A histidine flanked by a leucine and a phenylalanine marks a short strand at the end of this target, an Acinetobacter initiator Rep domain-containing protein. That strand, nearby loops and a helix bearing acidic side chains form the site for a nanobody. Every structure and every effect on binding here is computed, not measured.

Target: MHSFSVKELDQLIENDLKEKKKSSKLLIGYKLFNDLMNDPKFYAEVTDSALSATKRKYKNLKIKITTDKYQLHFE

Starting nanobody, numbered sequentially rather than by an antibody scheme: QVQLQESGGGLVQAGGSLRLSCAASGRGSNFVNMGWFRQAPGKEREFVAAISWSGSTIKYVDSVKGRFTISRDNSKNTVYLEMNSLKPEDTAVYYCGANHRVTDEIYRQSVYDYWGQGTQVTVSS

Co-folded model of the target and the binder:
């Protein structure tokens, strides 16, 4: 069961913003990224922010798509 | 460096209660899943309880259901295990585990990449 919502992602991001050491990147496994792109808000923000395939952002975090299918890690 | 530090273990009489804490600190301590495992002398480490970030997935081993409660405080990057109605068979070293991946299989030891040093729980009859 890999049901993970953009709402849950937003909650994780909100918690990360409270940390003293701010993250600049969000590592997202390629299957999880594909699942998140089904959400219209996530899709729109990621596509609107894209300067290139390697410069996508969500909530001011640079997205790095990784080969660990369901990774979700702040850097 | 990520660190997981368990605390709250000790010696307690059967029927008693303890509350374990596991605080995550360091860069990258916003873990997706956190959980508790335990190891008694001469036995393999076994799953006790685990919880996802939002609490939407919570799992317990059958032998602790109704007695133990897992919770987390994400603002403190801390997971708790409230242990009630303790029995001598609960005696073990309790380890905190954590990961950075979305999975339903949070009961599996193999999905956890980060571990604490453990805290001893001893339940006397």
């Amino acid at each position: 069961m890999h049901s993970f919502s953009v709402k849950e992602l937003d909650q994780l991001i909100e918690n990360d913003l409270k940390e003293k050491k701010k993250s600049s990147k969000l590592l997202i496994g390629y299957k999880l990224f594909n699942d998140l792109m089904n959400d219209p808000k996530f899709y729109a923000e990621v596509t609107d922010s894209a300067l290139s395939a390697t410069k996508r952002k969500y909530k001011n975090l640079k997205i790095k798509i990784t080969t660990d299918k369901y990774q979700l890690h702040f850097e | 460096q990520v660190q997981l530090q368990e605390s709250g273990g000790g010696l307690v009489q059967a029927g008693g209660s303890l509350r374990l804490s596991c605080a995550a600190s360091g860069r990258g301590s916003n873990f997706v899943n956190m959980g508790w495992f335990r190891q008694a002398p001469g036995k393999e480490r076994e799953f006790v309880a685990a919880i996802s970030w939002s609490g939407s997935t919570i799992k317990y081993v059958d032998s602790v259901k109704g007695r133990f409660t897992i919770s987390r405080d994400n603002s403190k990057n801390t997971v708790y295990l409230e242990m009630n109605s303790l029995k001598p068979e609960d005696t073990a070293v309790y380890y905190c585990g954590a990961n950075h991946r979305v999975t339903d299989e949070i009961y599996r030891q193999s999905v956890y990449d980060y571990w604490g040093q453990g805290t001893q729980v001893t339940v006397s009859s």

All edits are to the binder, and the starting design is the first running best.

## Variant 1

Do G28K and N30L in CDR1 compromise predicted binding?

Prediction: Yes, binding is compromised. G28 only grazes the target, but N30 hydrogen-bonds to target N15 and D16. Leucine cannot make those bonds, which may be why the variant finds no reliable placement, though the lysine could contribute.

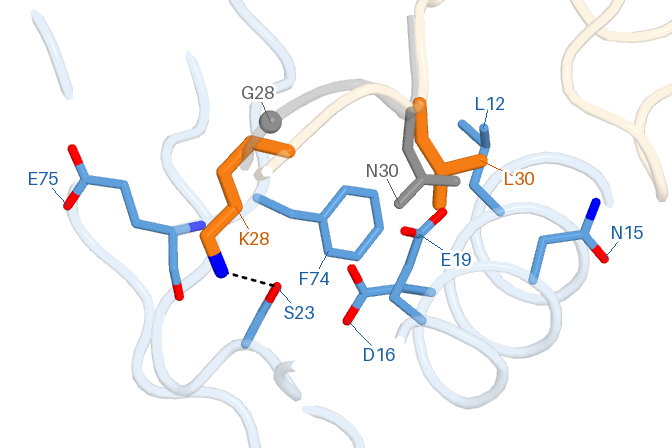
N30L and G28K near target N15, D16 and F74, with old side chains gray, new ones orange and target residues blue. The close-ups each come from a single predicted structure, whose polar contacts are dashed; a bond that most other predictions lack is treated as absent in the text.

## Variant 2

Does pairing S54F in CDR2 with R101S in CDR3 help or hurt?

Prediction: It hurts, leaving the binder's position uncertain. Binder S54 hydrogen-bonds to target E8, and R101 forms a salt bridge with target D68. The edits remove partners for two acidic groups, and either loss could matter.

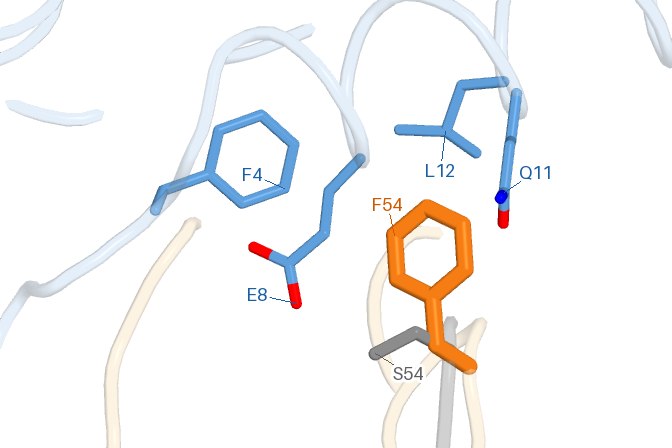
S54F beside target E8, Q11 and L12.

## Variant 3

Is the CDR3 variant V102I, D104M worth synthesizing for tighter binding?

Prediction: No, it probably binds worse. Binder V102 nestles against target F4, L32 and L72. Isoleucine keeps the backbone bond to target Y70 but loses L72, suggesting that shape matters as well as hydrophobicity. M104 adds contact with target H2 but gives up aspartate's hydrogen bond to the backbone of target M1.

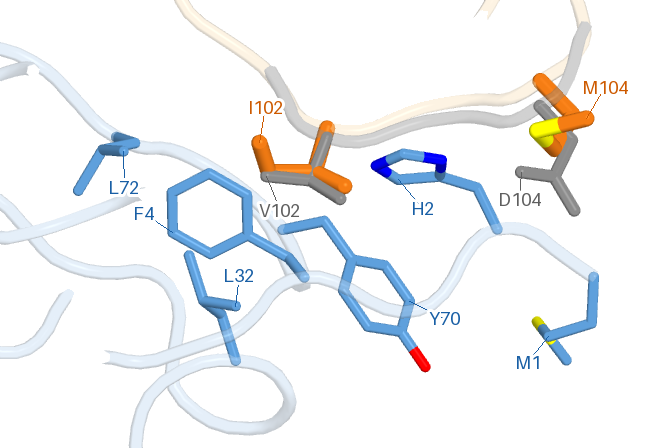
V102I and D104M with target M1, H2, F4, L32 and L72.

## Variant 4

Do V32I, T57R and H100N improve the modelled affinity?

Prediction: No, affinity drops, and no dependable complex emerges. Binder V32 rests on target L72, while H100 pairs backbones with L72 and both touches and hydrogen-bonds to target H73. T57 has no steady partner. Losing the histidine ring or enlarging the valine may disturb the fit along this strand.

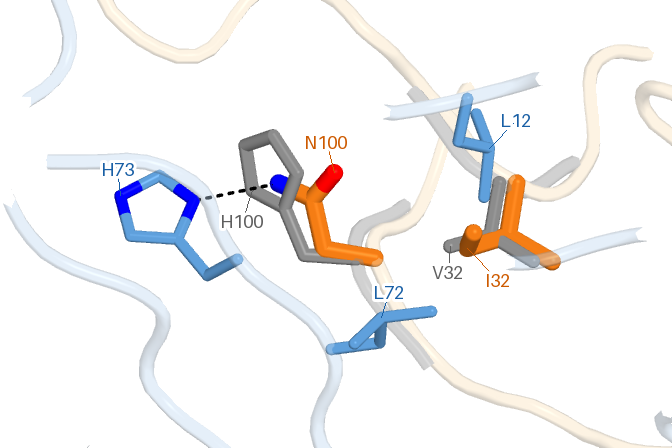
H100N and V32I near target L72 and H73.

## Variant 5

Is the S54N, V102E variant expected to bind more tightly than the running best?

Prediction: No, far less tightly, with no settled binding mode. Glutamate would put a charge among target F4, L32 and L72, where burial is probably costly. Asparagine may also disturb serine's bond to target E8.

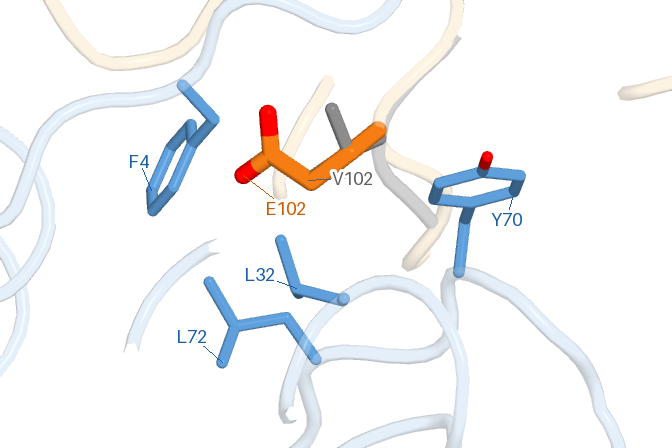
V102E laid onto the earlier design's pose, among target F4, L32 and L72.

## Variant 6

Is the N30S, R101H variant a stronger predicted binder than the running best?

Prediction: Yes, stronger, and both edits carry forward. S30 hydrogen-bonds to target N15 and E19, where asparagine reached N15 and D16. H101 trades the salt bridge to target D68 for a hydrogen bond and lies against D68 and Q71. That packing may outweigh the loss of binder H100's bond to target H73, though neither edit is tested alone.

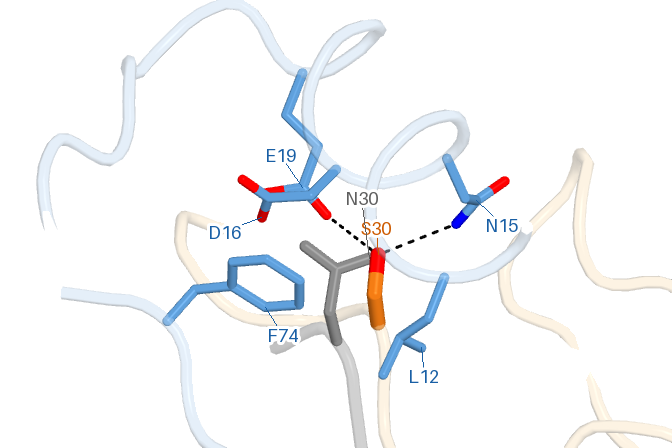
N30S facing target N15, D16 and E19.

## Variant 7

Do S56P and T57V in CDR2, with Q109E in CDR3, compromise predicted binding?

Prediction: They don't; they strengthen it, and all three are kept. V57 meets target H2, which threonine did not steadily reach, while P56 and E109 have no consistent partner. Elsewhere, binder S29 and S30 gain bonds to target K21 and D16 respectively, as framework N74 and N77 lose theirs to target N15. The gain may reflect this wider resettling.

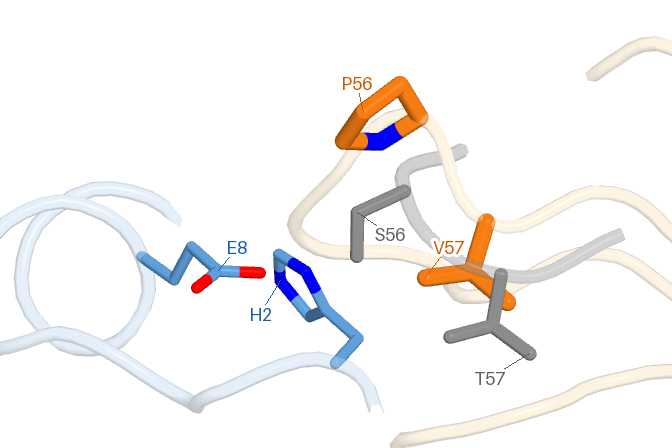
T57V and S56P near target H2 and E8.

## Variant 8

Does combining V102S and D104G help or hurt?

Prediction: It hurts badly, and the binder cannot be placed reliably. Serine is probably too small and polar to replace valine against target F4, L32 and L72. Glycine also removes the side chain lying on target M1.

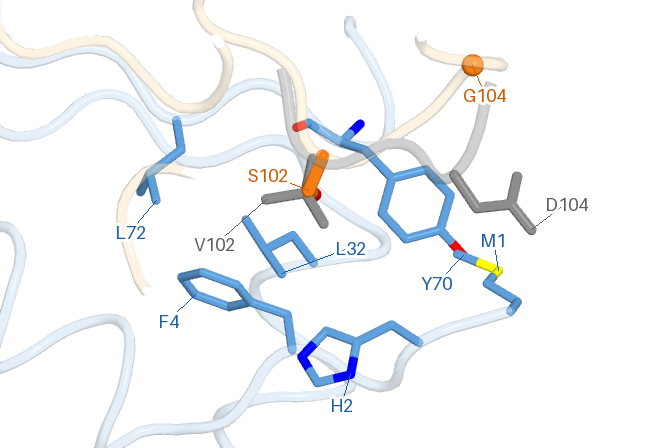
V102S and D104G laid onto the earlier design's pose, near target M1, F4, L32 and L72.

## Variant 9

Is the CDR3 variant D104N, D113S worth making for tighter binding?

Prediction: Yes, likely worth it, and it becomes the running best. Aspartate by now only rests on target M1, whereas N104 also touches target H2 and hydrogen-bonds to its backbone. The amide's ability to donate a bond may help. Position 113 has no steady contact either way, but an indirect contribution remains possible.

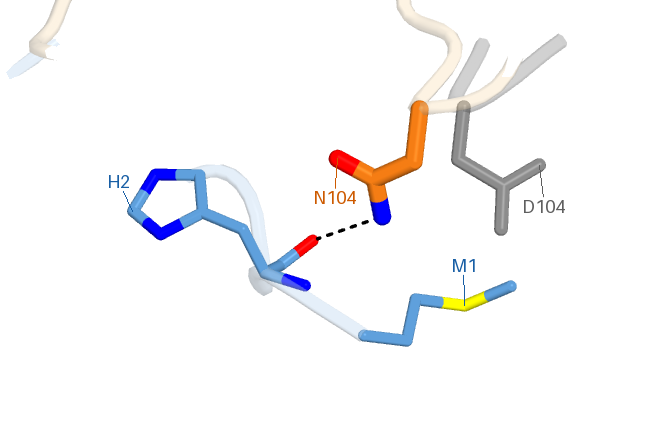
D104N beside target M1 and H2.

## Variant 10

Do S30Y and S54F improve the modelled affinity?

Prediction: No, affinity drops sharply, and the docking becomes uncertain. Binder S30 now sits against target D16 and F74, and S54 against target E8 and L12, each hydrogen-bonding to the acidic residue. Aromatic rings plausibly crowd these close contacts.

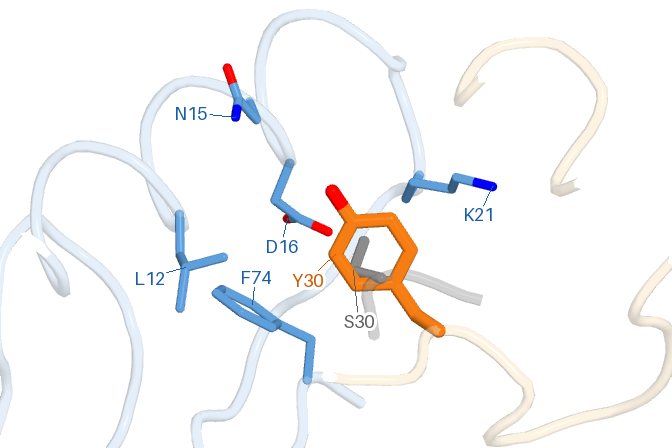
S30Y near target N15, D16 and F74.

## Variant 11

Is the CDR1 variant R27T, S29R expected to bind more tightly than the running best?

Prediction: No, much less tightly. R27's faint contact disappears, and R29 replaces serine's bond to target K21 with a backbone bond to target E19. Binder S30 also loses target D16, and V57 loses target H2, so the disturbance seems to spread beyond the edits.

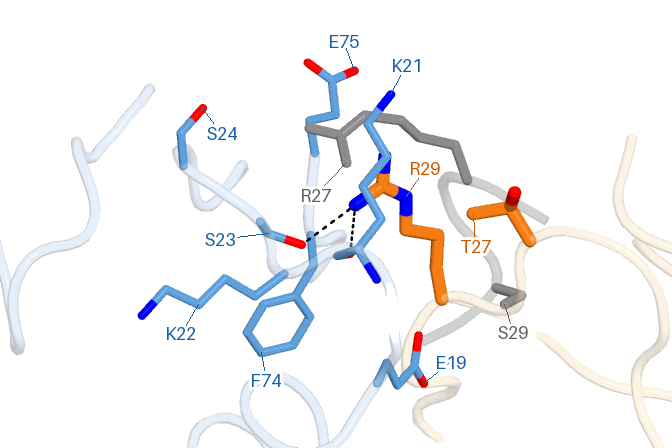
S29R and R27T near target E19, K21 and E75.

## Variant 12

Is the S30R, N104Y, Y114D variant a stronger predicted binder than the running best?

Prediction: No, far weaker, with no trustworthy placement. Arginine could in principle pair with target D16, but may be too long for serine's space. Tyrosine replaces the amide bonded to target H2, and Y114D removes a ring that brushes target H73. The blame cannot be divided.

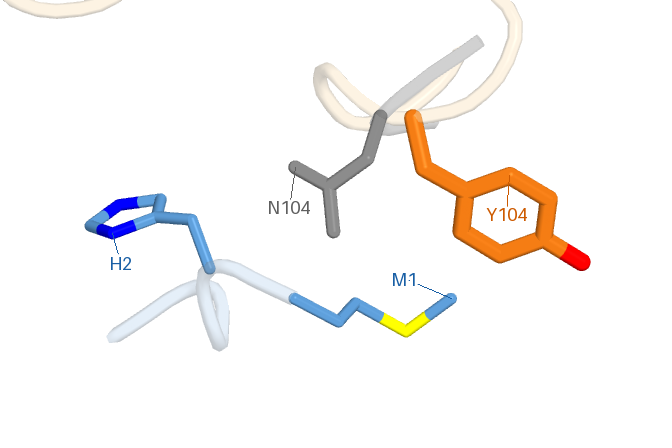
N104Y laid onto the earlier design's pose, beside target M1 and H2.

## Variant 13

Do S29Y and P56T compromise predicted binding?

Prediction: Yes, severely, and the complex is poorly defined. Binder S29 hydrogen-bonds to target K21, while P56 just skims target H2. A bulky ring may spoil the first contact, and losing proline may loosen CDR2.

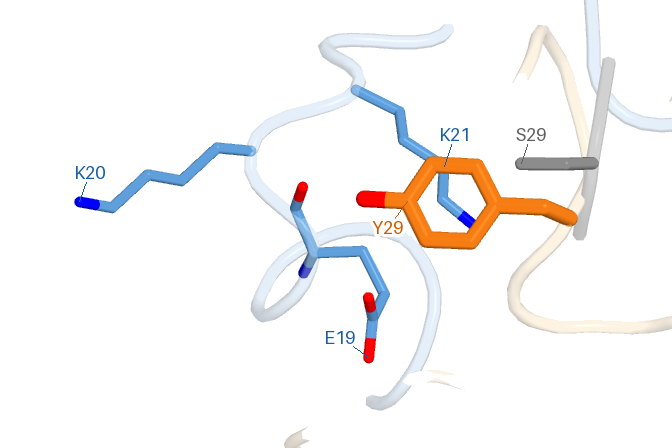
S29Y laid onto the earlier design's pose, near target E19, K20 and K21.

## Variant 14

Does S30F together with S54L help or hurt?

Prediction: It hurts greatly, leaving no clear binding mode. Neither new side chain can hydrogen-bond to target D16 or E8 as the serines do. Target F74 and L12 offer hydrophobic surface nearby, but apparently not enough room or reward.

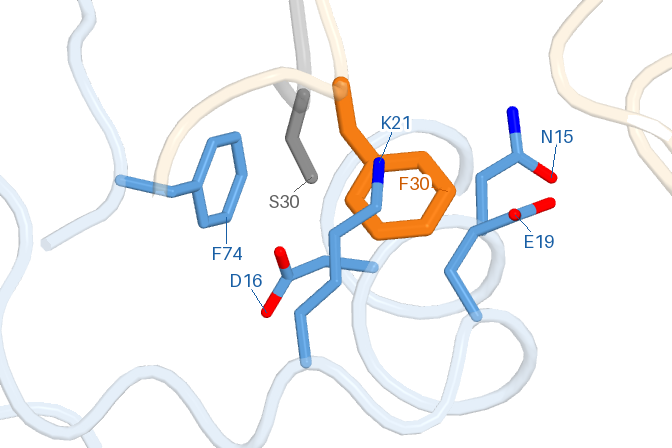
S30F laid onto the earlier design's pose, near target D16 and F74.

## Variant 15

Is the H101N, Y114S variant worth synthesizing for tighter binding?

Prediction: No, it probably binds far worse, and its orientation is unresolved. Binder H101 hydrogen-bonds to target D68 and lies across D68, Y70 and Q71. Asparagine can donate a bond but offers less surface. Y114 hardly reaches the target, though it might support CDR3.

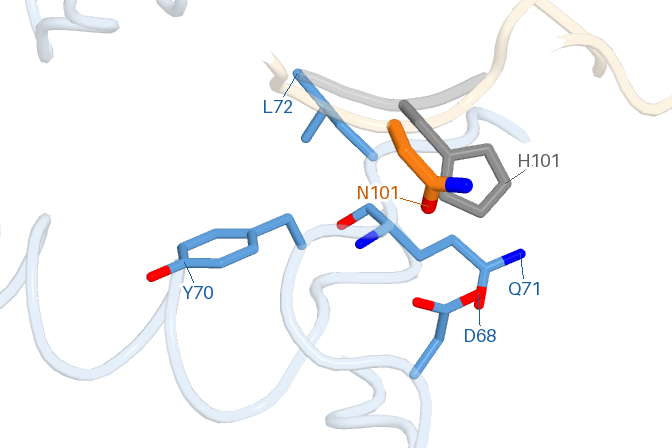
H101N near target D68, Y70 and Q71.

## Variant 16

Does S54N alone improve the modelled affinity?

Prediction: No, affinity drops. Serine hydrogen-bonds to target E8 and fits against E8 and L12, whereas asparagine only grazes E8 and Q11. New contacts elsewhere, including binder W53 on target Q11, do not compensate. This single edit suggests that polarity is insufficient here and serine's compactness matters.

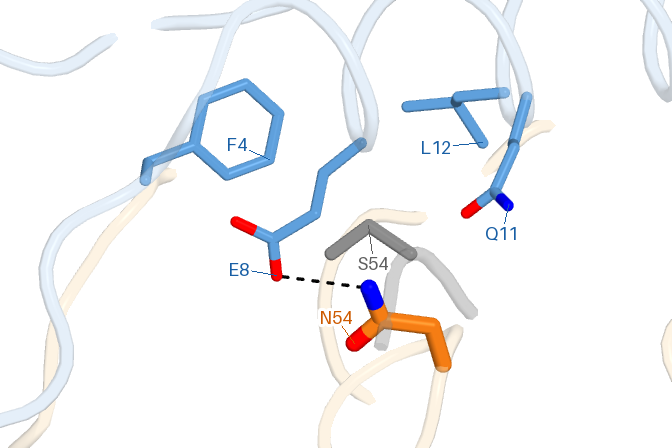
S54N beside target E8, Q11 and L12.

## Variant 17

Is the CDR2 variant W53M expected to bind more tightly than the running best?

Prediction: Yes, more tightly, and the edit is kept. Tryptophan by now makes only glancing contact with target L12 and N15. M53 bonds to N15 through its backbone, although binder N104 loses contact with target M1. The slimmer, flexible side chain may let CDR2 settle against the helix.

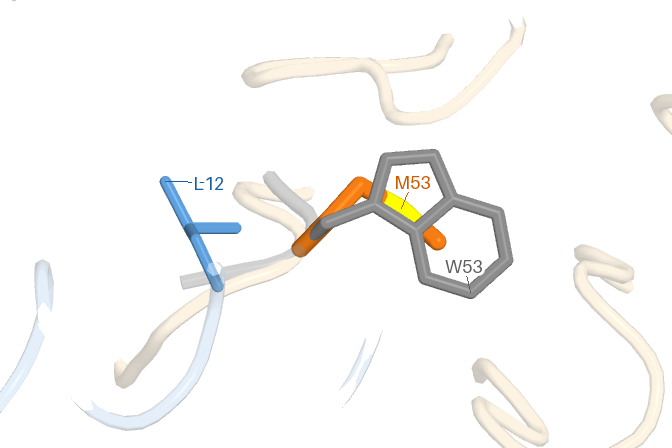
W53M next to target L12.

## Variant 18

Is the S29R, V57E, H101M variant a stronger predicted binder than the running best?

Prediction: No, far weaker, without a convincing docked structure. Methionine cannot reproduce H101's bond to target D68, and glutamate puts a charge where V57 touches target H2. S29 now only brushes target E19, but arginine there also accompanied an earlier large loss.

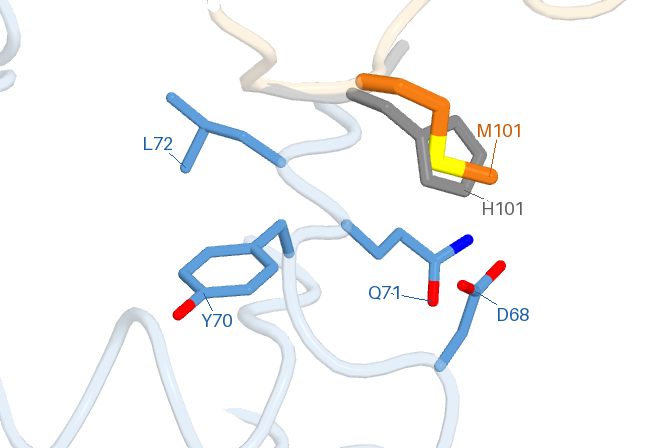
H101M laid onto the earlier design's pose, near target D68, Y70 and Q71.

## Variant 19

Do S30H and G55S compromise predicted binding?

Prediction: Yes, heavily. H30 touches target D16 and E19 but loses serine's bond to D16 and its contact with target F74. S55 presses on target E8, which glycine only skimmed. Binder V57 loses target H2 and N77 loses its bond to target E19, suggesting that the added bulk shifts the binder.

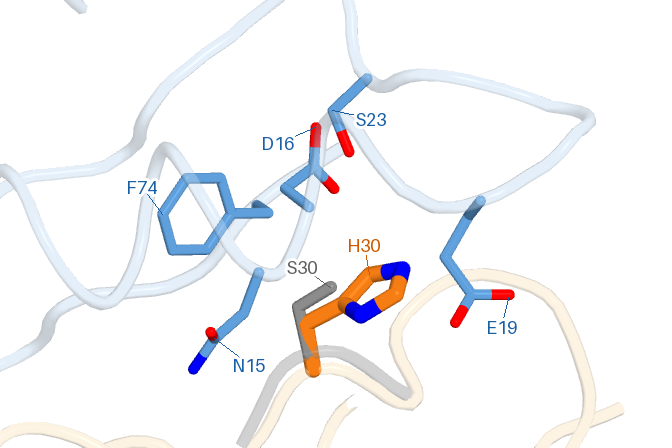
S30H near target D16, E19 and F74.

## What the target wants

The best design overall is variant 17, carrying N30S, W53M, S56P, T57V, R101H, D104N, Q109E and D113S. It is predicted to bind far better than the start, with a confidently modelled interface.

Final nanobody: QVQLQESGGGLVQAGGSLRLSCAASGRGSSFVNMGWFRQAPGKEREFVAAISMSGPVIKYVDSVKGRFTISRDNSKNTVYLEMNSLKPEDTAVYYCGANHHVTNEIYRESVYSYWGQGTQVTVSS

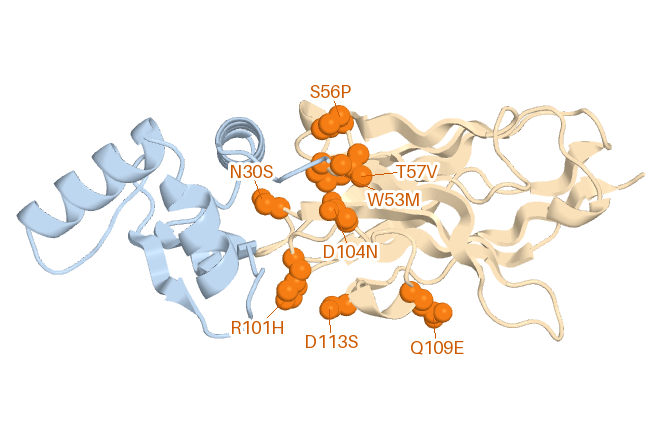
The final complex, with the target pale blue, the binder pale orange and side chains that differ from the start as orange spheres.

Along the target's strand and neighbouring loop, the predictions favor binder H100, H101 and V102. H100 and V102 pair with the backbone of target L72 and Y70, and the histidines engage target H73 and D68. Position 102 appears to need a compact hydrophobic side chain for target F4, L32 and L72, with binder V32 also covering L72.

Along the helix, they favor serine at binder positions 30 and 54, against target D16 and E8, and methionine over tryptophan at 53. Framework N74 and N77 add bonds to target N15 and E19. Binder P56 and V57 cover target H2. N104 arrives with a gain but is not among the final design's steady contacts.

The predictions argue against larger residues at binder positions 29, 30 and 54, polar or charged ones at 102, and giving up either CDR3 histidine. Most of these preferences are inferred from combined edits, and only S54N and W53M are tested alone.